Substitutions in a minibinder against a bacterial acyl-CoA thioester hydrolase

The target is a bacterial acyl-CoA thioester hydrolase: MDTADNAANGPGAGGAEEPDYAHWTEIPTRWADNDAYGHMNNTVHYAFMDTAINTWLVEEGGLDYRGGDVIGMCVESQCSYTAEVAFPEVLAVGLSVARLGTSSVQYRVGLYRRDRRTEVARGRFVHVFVDRTNRRPVPVEGPLRVALEKLQTGAA

The starting minibinder is: MTERRYEFYEPEHDVNVTIRVFTDEAGNSLVIVNLRPPDPRDPRSIDSQLFLLFVPTDDELQAIANEVLASLDQ

This is the structural model for those sequences.
Amino acid sequence: MDTADNAANGPGAGGAEEPDYAHWTEIPTRWADNDAYGHMNNTVHYAFMDTAINTWLVEEGGLDYRGGDVIGMCVESQCSYTAEVAFPEVLAVGLSVARLGTSSVQYRVGLYRRDRRTEVARGRFVHVFVDRTNRRPVPVEGPLRVALEKLQTGAA
Amino acid sequence: MTERRYEFYEPEHDVNVTIRVFTDEAGNSLVIVNLRPPDPRDPRSIDSQLFLLFVPTDDELQAIANEVLASLDQ
């Protein structure tokens, strides 16, 4: 079996290049992700992308979501879904930071089949980092900023 | 909290558009735009959320929806 699922988007569609994301991780689909007819709906796609972002913030950025004074507030998201997936597929999630401001971050996220060439979904997410109590923006600093800068430069 | 809701078919992209706007007492708004093809087997769809610190006008909502529609061309 030498050809993957070919979307037939034009000549040479089976030869799409790996998209340029700074960081890749794999997330397995779960039995519970499918509906009764064996399809994973868009809510699950969104959750995978959101999880990839927050995992990076926690593990690489040291974000203390349970007790820290700083939280990431999602102020904008846009997700497009291009193909269905189902258990037992393992998906590749690409993550980059397109813009890093004083208190804000714009992420690019891609959800791909394991080959990293067949797009299933993509998203644009904007977080503003705020004080947990008063919800006012705070500067992104320290390990959190270093972790986000890695996603801008591809150094991750 | 108040809710505004708009639904229409957009023929150029062949999608149903739903816009929902939730505005709190402080005047902050959450704008949700969903694009869904009429055929449920068509996987093209977009979910968009935007948080605003003001109450958007109908013209501003149309502009937001137009940007979401344009993303189907990408």

Nothing here rests on measurement; every structure and every outcome is a computed prediction.

How does Phe51Tyr in the binder change affinity for the target? It is predicted to leave it about the same. Phe51, in the binder's fourth strand, rests against target Met73 and Val75 and forms a backbone hydrogen bond with Val75. Tyrosine keeps these contacts, so its extra hydroxyl seems to add little to the ring. The starting design remains the running best.

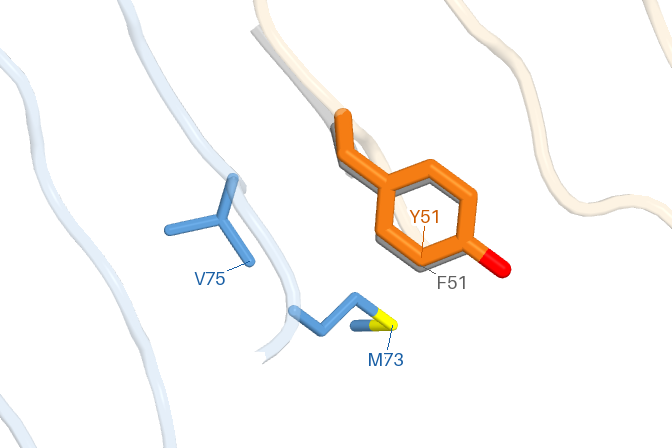
Phe51Tyr is shown with the old side chain in gray, the new one in orange, and target Met73 and Val75 in blue. Throughout, dashed lines are the polar contacts of just the one model drawn; the text goes by what most predictions agree on, which may be fewer bonds.

Is Arg44Tyr + Asp47Gly worth making? Probably not; binding is predicted to fall. Binder Arg44, in a loop, only grazes target Tyr81, whereas Asp47, in the fourth strand, packs against and hydrogen-bonds to Tyr81 and pairs its backbone with target Cys79. The mutant cannot be placed reliably on the target. Losing the aspartate side chain is a plausible cause, but neither substitution is tested alone.

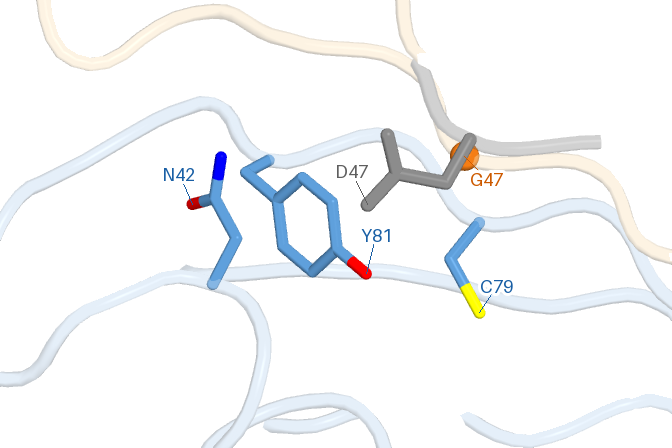
Asp47Gly is shown with target Asn42, Cys79 and Tyr81.

Is Asp47Gly + Gln49Leu harmful or helpful to the complex? Harmful, according to the prediction. Binder Gln49 continues the strand pairing through a backbone hydrogen bond with target Ser77. Leucine removes its polar amide, while glycine removes the side chain that meets target Tyr81. No dependable bound arrangement emerges, and either change could be responsible.

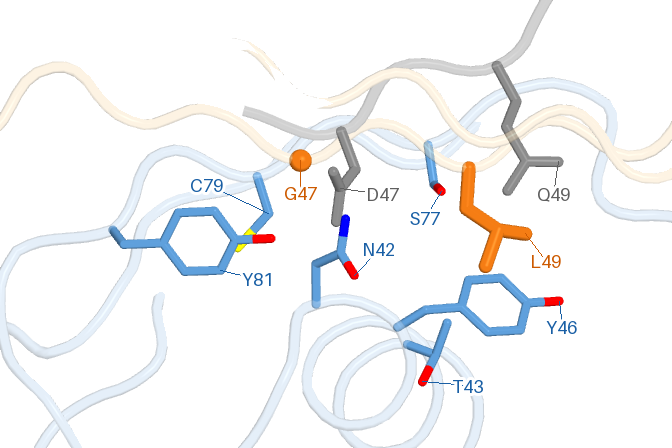
Asp47Gly + Gln49Leu is shown with target Asn42, Tyr46, Ser77, Cys79 and Tyr81.

What does Ser45Leu + Asp47Phe do to affinity? It is predicted to lower it. Binder Ser45 and Asp47 pair through their backbones with target Tyr81 and Cys79, respectively. Bulky hydrophobic replacements might crowd this end of the strand, but the mutant's position is too uncertain to show that.

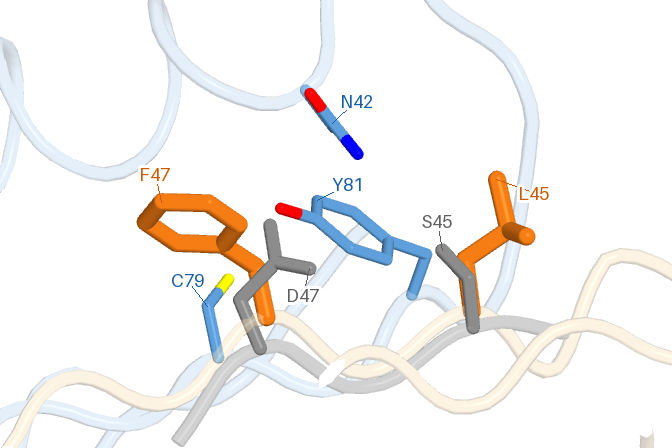
Ser45Leu + Asp47Phe is shown with target Asn42, Cys79 and Tyr81.

Would Ser45Ala + Asp47Asn be worthwhile? Probably not, as weaker binding is expected. Alanine drops the serine hydroxyl, and asparagine keeps roughly the shape of aspartate without its charge. Even these modest changes leave the pairing with target Tyr81 and Cys79 without a trustworthy model, which suggests that this stretch is sensitive to more than bulk.

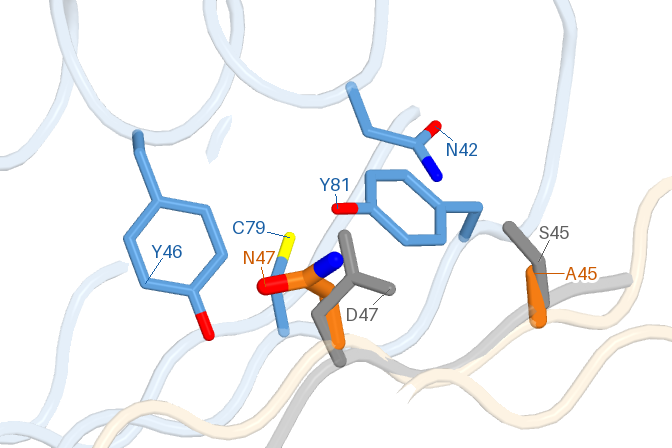
Ser45Ala + Asp47Asn is shown with target Asn42, Tyr46, Cys79 and Tyr81.

Does Ser45Glu + Gln49Ser help or harm the complex? It is predicted to harm it. The substitutions add length and charge at binder position 45 and shorten position 49, and the mutant has no clear placement. The original contacts, with target Tyr81 and Ser77, are backbone bonds, so they do not explain the loss by themselves.

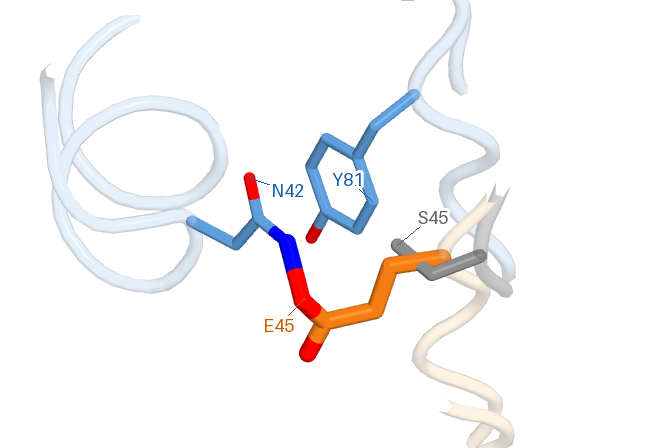
Ser45Glu is shown with target Asn42 and Tyr81.

How does Arg44Ala + Val68Leu affect affinity? The computed affinity falls. Binder Arg44 merely brushes target Tyr81, and Val68, in the binder's helix, is in similarly light contact with target Gln78, yet the mutant yields no convincing complex. These contacts offer little explanation; an effect on the binder's own loop or helix packing is possible.

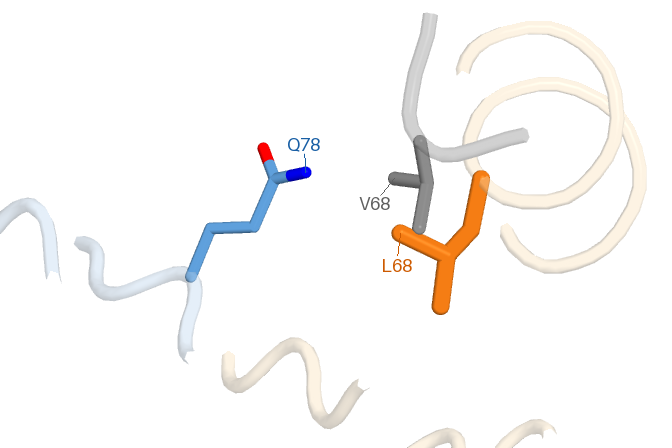
Val68Leu is shown with target Gln78.

Is there anything to gain from Pro43Ser + Ile46Tyr? Probably not; the prediction is for weaker binding. Binder Pro43 lies against target Thr82 from the loop, and Ile46 lies across target Gln78 and Ser80 from the strand. Where the mutant sits is uncertain. Serine may loosen the loop, or tyrosine may fit less well than the compact, branched isoleucine.

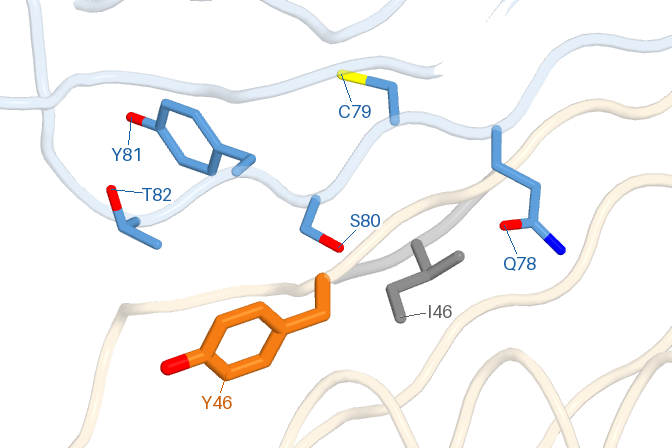
Ile46Tyr is shown with target Gln78, Cys79, Ser80, Tyr81 and Thr82.

Is Gln49Glu harmful or helpful? The modelled effect is harmful. Glutamate is about the size of glutamine and could in principle keep the backbone bond with target Ser77, but no reliable bound structure results. Because this substitution stands alone, it suggests that a negative charge is poorly tolerated at binder position 49.

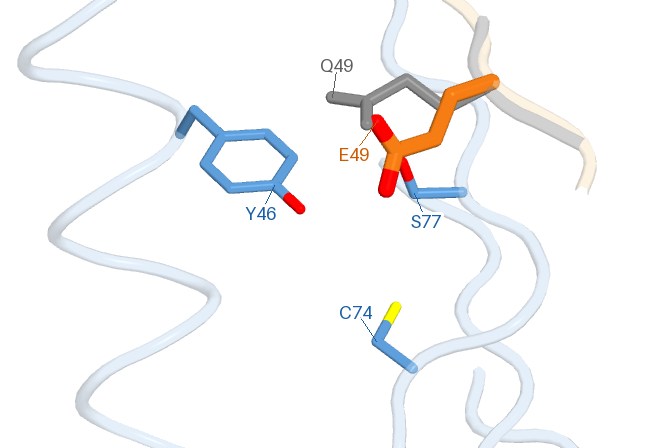
Gln49Glu, laid onto the earlier design's pose, is shown with target Tyr46, Cys74 and Ser77.

How does Ser45Gly change affinity? It is predicted to raise it greatly. Glycine keeps the backbone hydrogen bond with target Tyr81, and nearby binder Pro43 gains packing against target Ala83 and Glu84. Having no side chain and more backbone freedom, glycine may let the end of the strand and its adjoining loop settle against the target. This mutant becomes the running best, and Gly45 is carried forward.

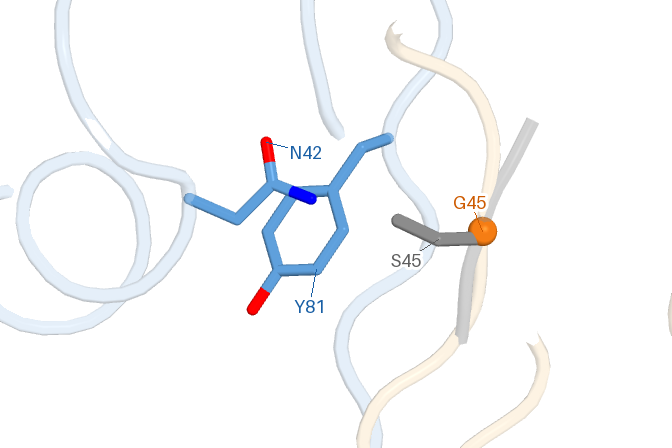
Ser45Gly is shown with target Asn42 and Tyr81.

Is Glu67Arg worth adding? Not for binding by itself; little change is expected. The substitution reverses a charge on the binder's helix, but neither the glutamate nor the arginine makes lasting contact with the target, which fits the neutral result. The running best keeps Glu67.

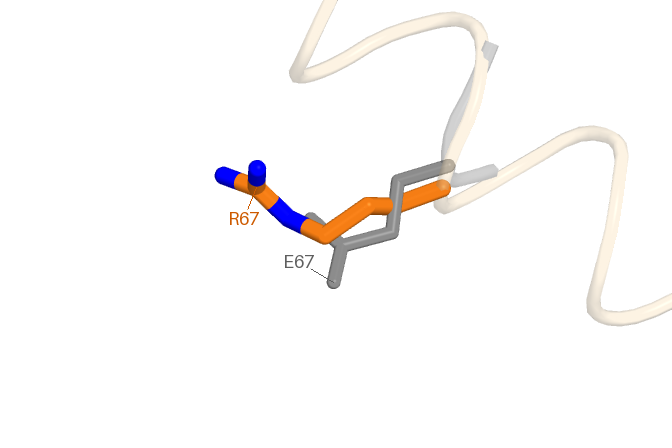
Glu67Arg is shown with no target residue near enough to be drawn.

Does Ser48Asn + Glu67Arg harm or help the complex? It is predicted to help. Binder Ser48, in the fourth strand, simply packs against target Gln78; the longer asparagine keeps that contact and adds hydrogen bonds to target Glu76 and Gln78. Binder Arg67 now forms a salt bridge with Glu76, although it also approaches the like charge of target Arg124. Since Glu67Arg alone is neutral, Asn48 appears necessary for the gain, but whether it would suffice without the arginine is untested. Both substitutions join Gly45 in the running best.

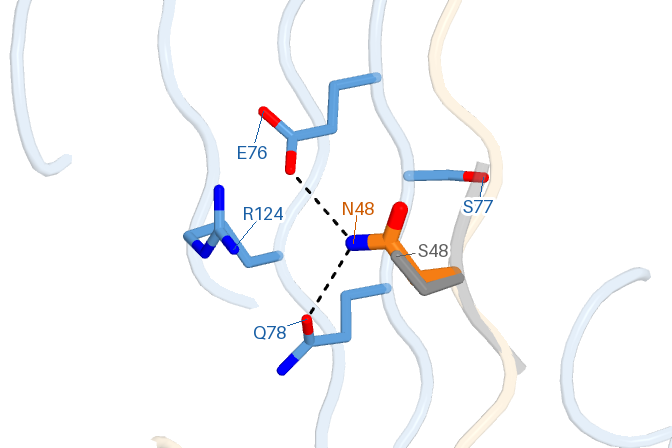
Ser48Asn is shown with target Glu76, Ser77, Gln78 and Arg124.

What happens to affinity with Ile46Glu? It is predicted to drop sharply. Binder Ile46 packs against target Gln78 and Ser80, whereas the glutamate mutant cannot be positioned with confidence. Trading a hydrophobic, strand-favoring side chain for a charged one probably costs that packing and may unsettle the strand. The running best is unchanged.

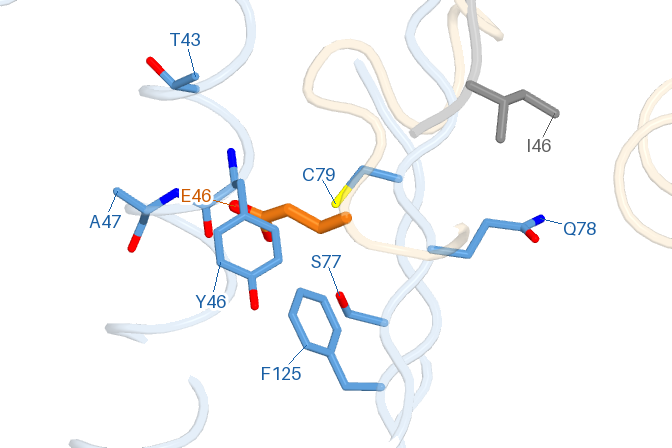
Ile46Glu, laid onto the earlier design's pose, is shown with target residues including Tyr46, Ser77, Gln78, Cys79 and Phe125.

Would Asp47Trp be worth making? Probably not; binding is predicted to weaken. Tryptophan preserves the backbone bond with target Cys79 and reaches target Asn42, but gives up the hydrogen bond and packing with target Tyr81. The large ring's new contact apparently does not make up for the small polar residue's fit, and Asp47 stays.

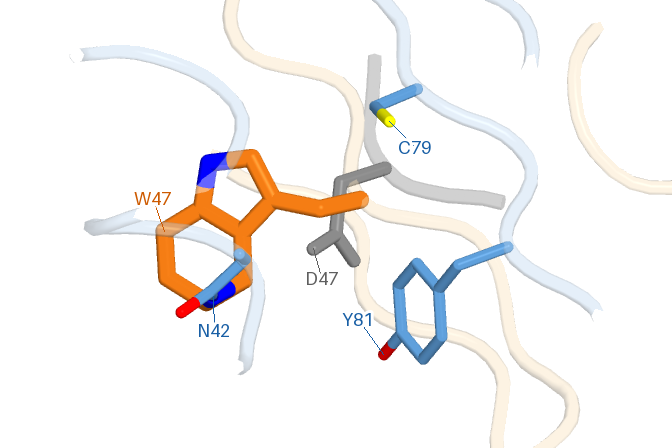
Asp47Trp is shown with target Asn42, Cys79 and Tyr81.

Is Asn48Ser + Gln49Arg helpful or harmful? Harmful, by prediction. Serine at binder position 48 still touches target Gln78 but loses the hydrogen bonds to Glu76 and Gln78. Binder Arg49 keeps the backbone bond with target Ser77 and adds packing against target Tyr46. The lost hydrogen bonds are a likely cause, though the arginine may contribute, and neither substitution is kept.

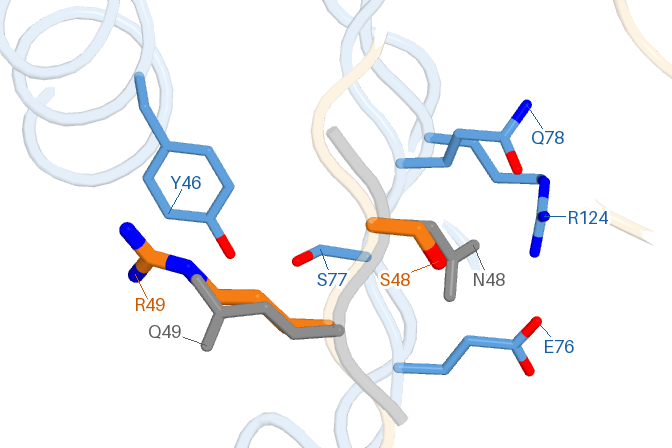
Asn48Ser + Gln49Arg is shown with target Tyr46, Glu76, Ser77, Gln78 and Arg124.

How does Phe51Tyr change the affinity of the present running best? No real change is predicted. As in the starting design, either ring lies against target Met73 and Val75, and the backbone bond with Val75 persists. The substitutions made elsewhere seem to create no use for the hydroxyl, so the running best retains Phe51.

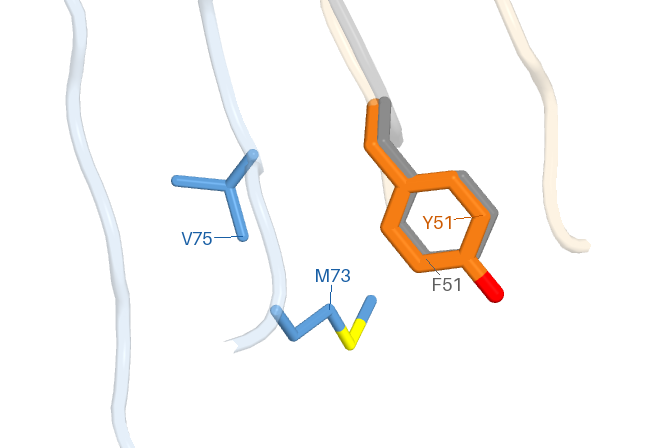
Phe51Tyr is shown with target Met73 and Val75.

Is Pro43Val + Ile46Trp worthwhile? Probably not; a large loss of binding is predicted. Valine keeps proline's contacts with target Ala83 and Glu84, while tryptophan touches target Ser80 but no longer Gln78. Elsewhere, binder Arg44 loses its packing against target Thr82, and binder Asn48 loses its hydrogen bonds to target Glu76 and Gln78. The bulky tryptophan may displace its neighbors, although losing the rigid proline could also matter. Neither substitution is carried forward.

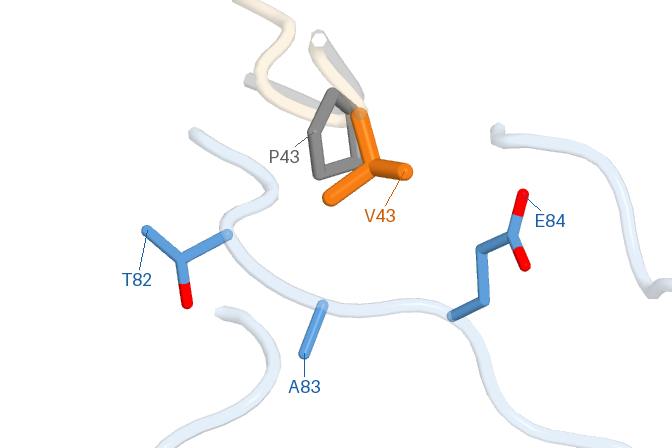
Pro43Val is shown with target Thr82, Ala83 and Glu84.

The best design overall, predicted to bind far better than the start, carries Ser45Gly + Ser48Asn + Glu67Arg: MTERRYEFYEPEHDVNVTIRVFTDEAGNSLVIVNLRPPDPRDPRGIDNQLFLLFVPTDDELQAIANRVLASLDQ

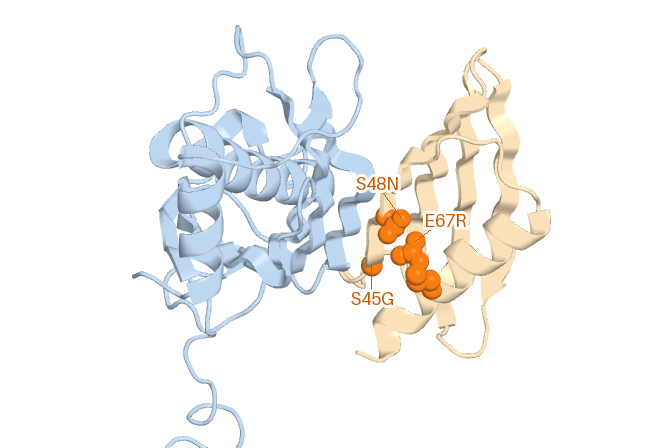
The final complex is shown with the target in pale blue, the binder in pale orange, and the side chains that differ from the start as orange spheres.

The predictions favor a binder that pairs a strand with the target's strand from Val75 to Tyr81, using the backbones of binder positions 45, 47, 49 and 51. Glycine is preferred at 45, with the loop's Pro43 against target Ala83 and Glu84. Among the residues tried, branched, hydrophobic isoleucine suits 46, aspartate at 47 engages target Tyr81, and neutral glutamine suits 49. Either phenylalanine or tyrosine at 51 covers target Met73 and Val75. Around target Glu76 and Gln78, the favored combination is a hydrogen-bonding asparagine at binder position 48 with arginine at 67, alongside packing from binder Leu50 and a hydrogen bond from binder Ser71.

The predictions argue against glutamate at binder positions 46 and 49 and tryptophan at 47. Large aromatic rings at 46, other replacements for Asp47, and alanine, leucine or glutamate at 45 also look unfavorable, though that evidence comes only from paired substitutions.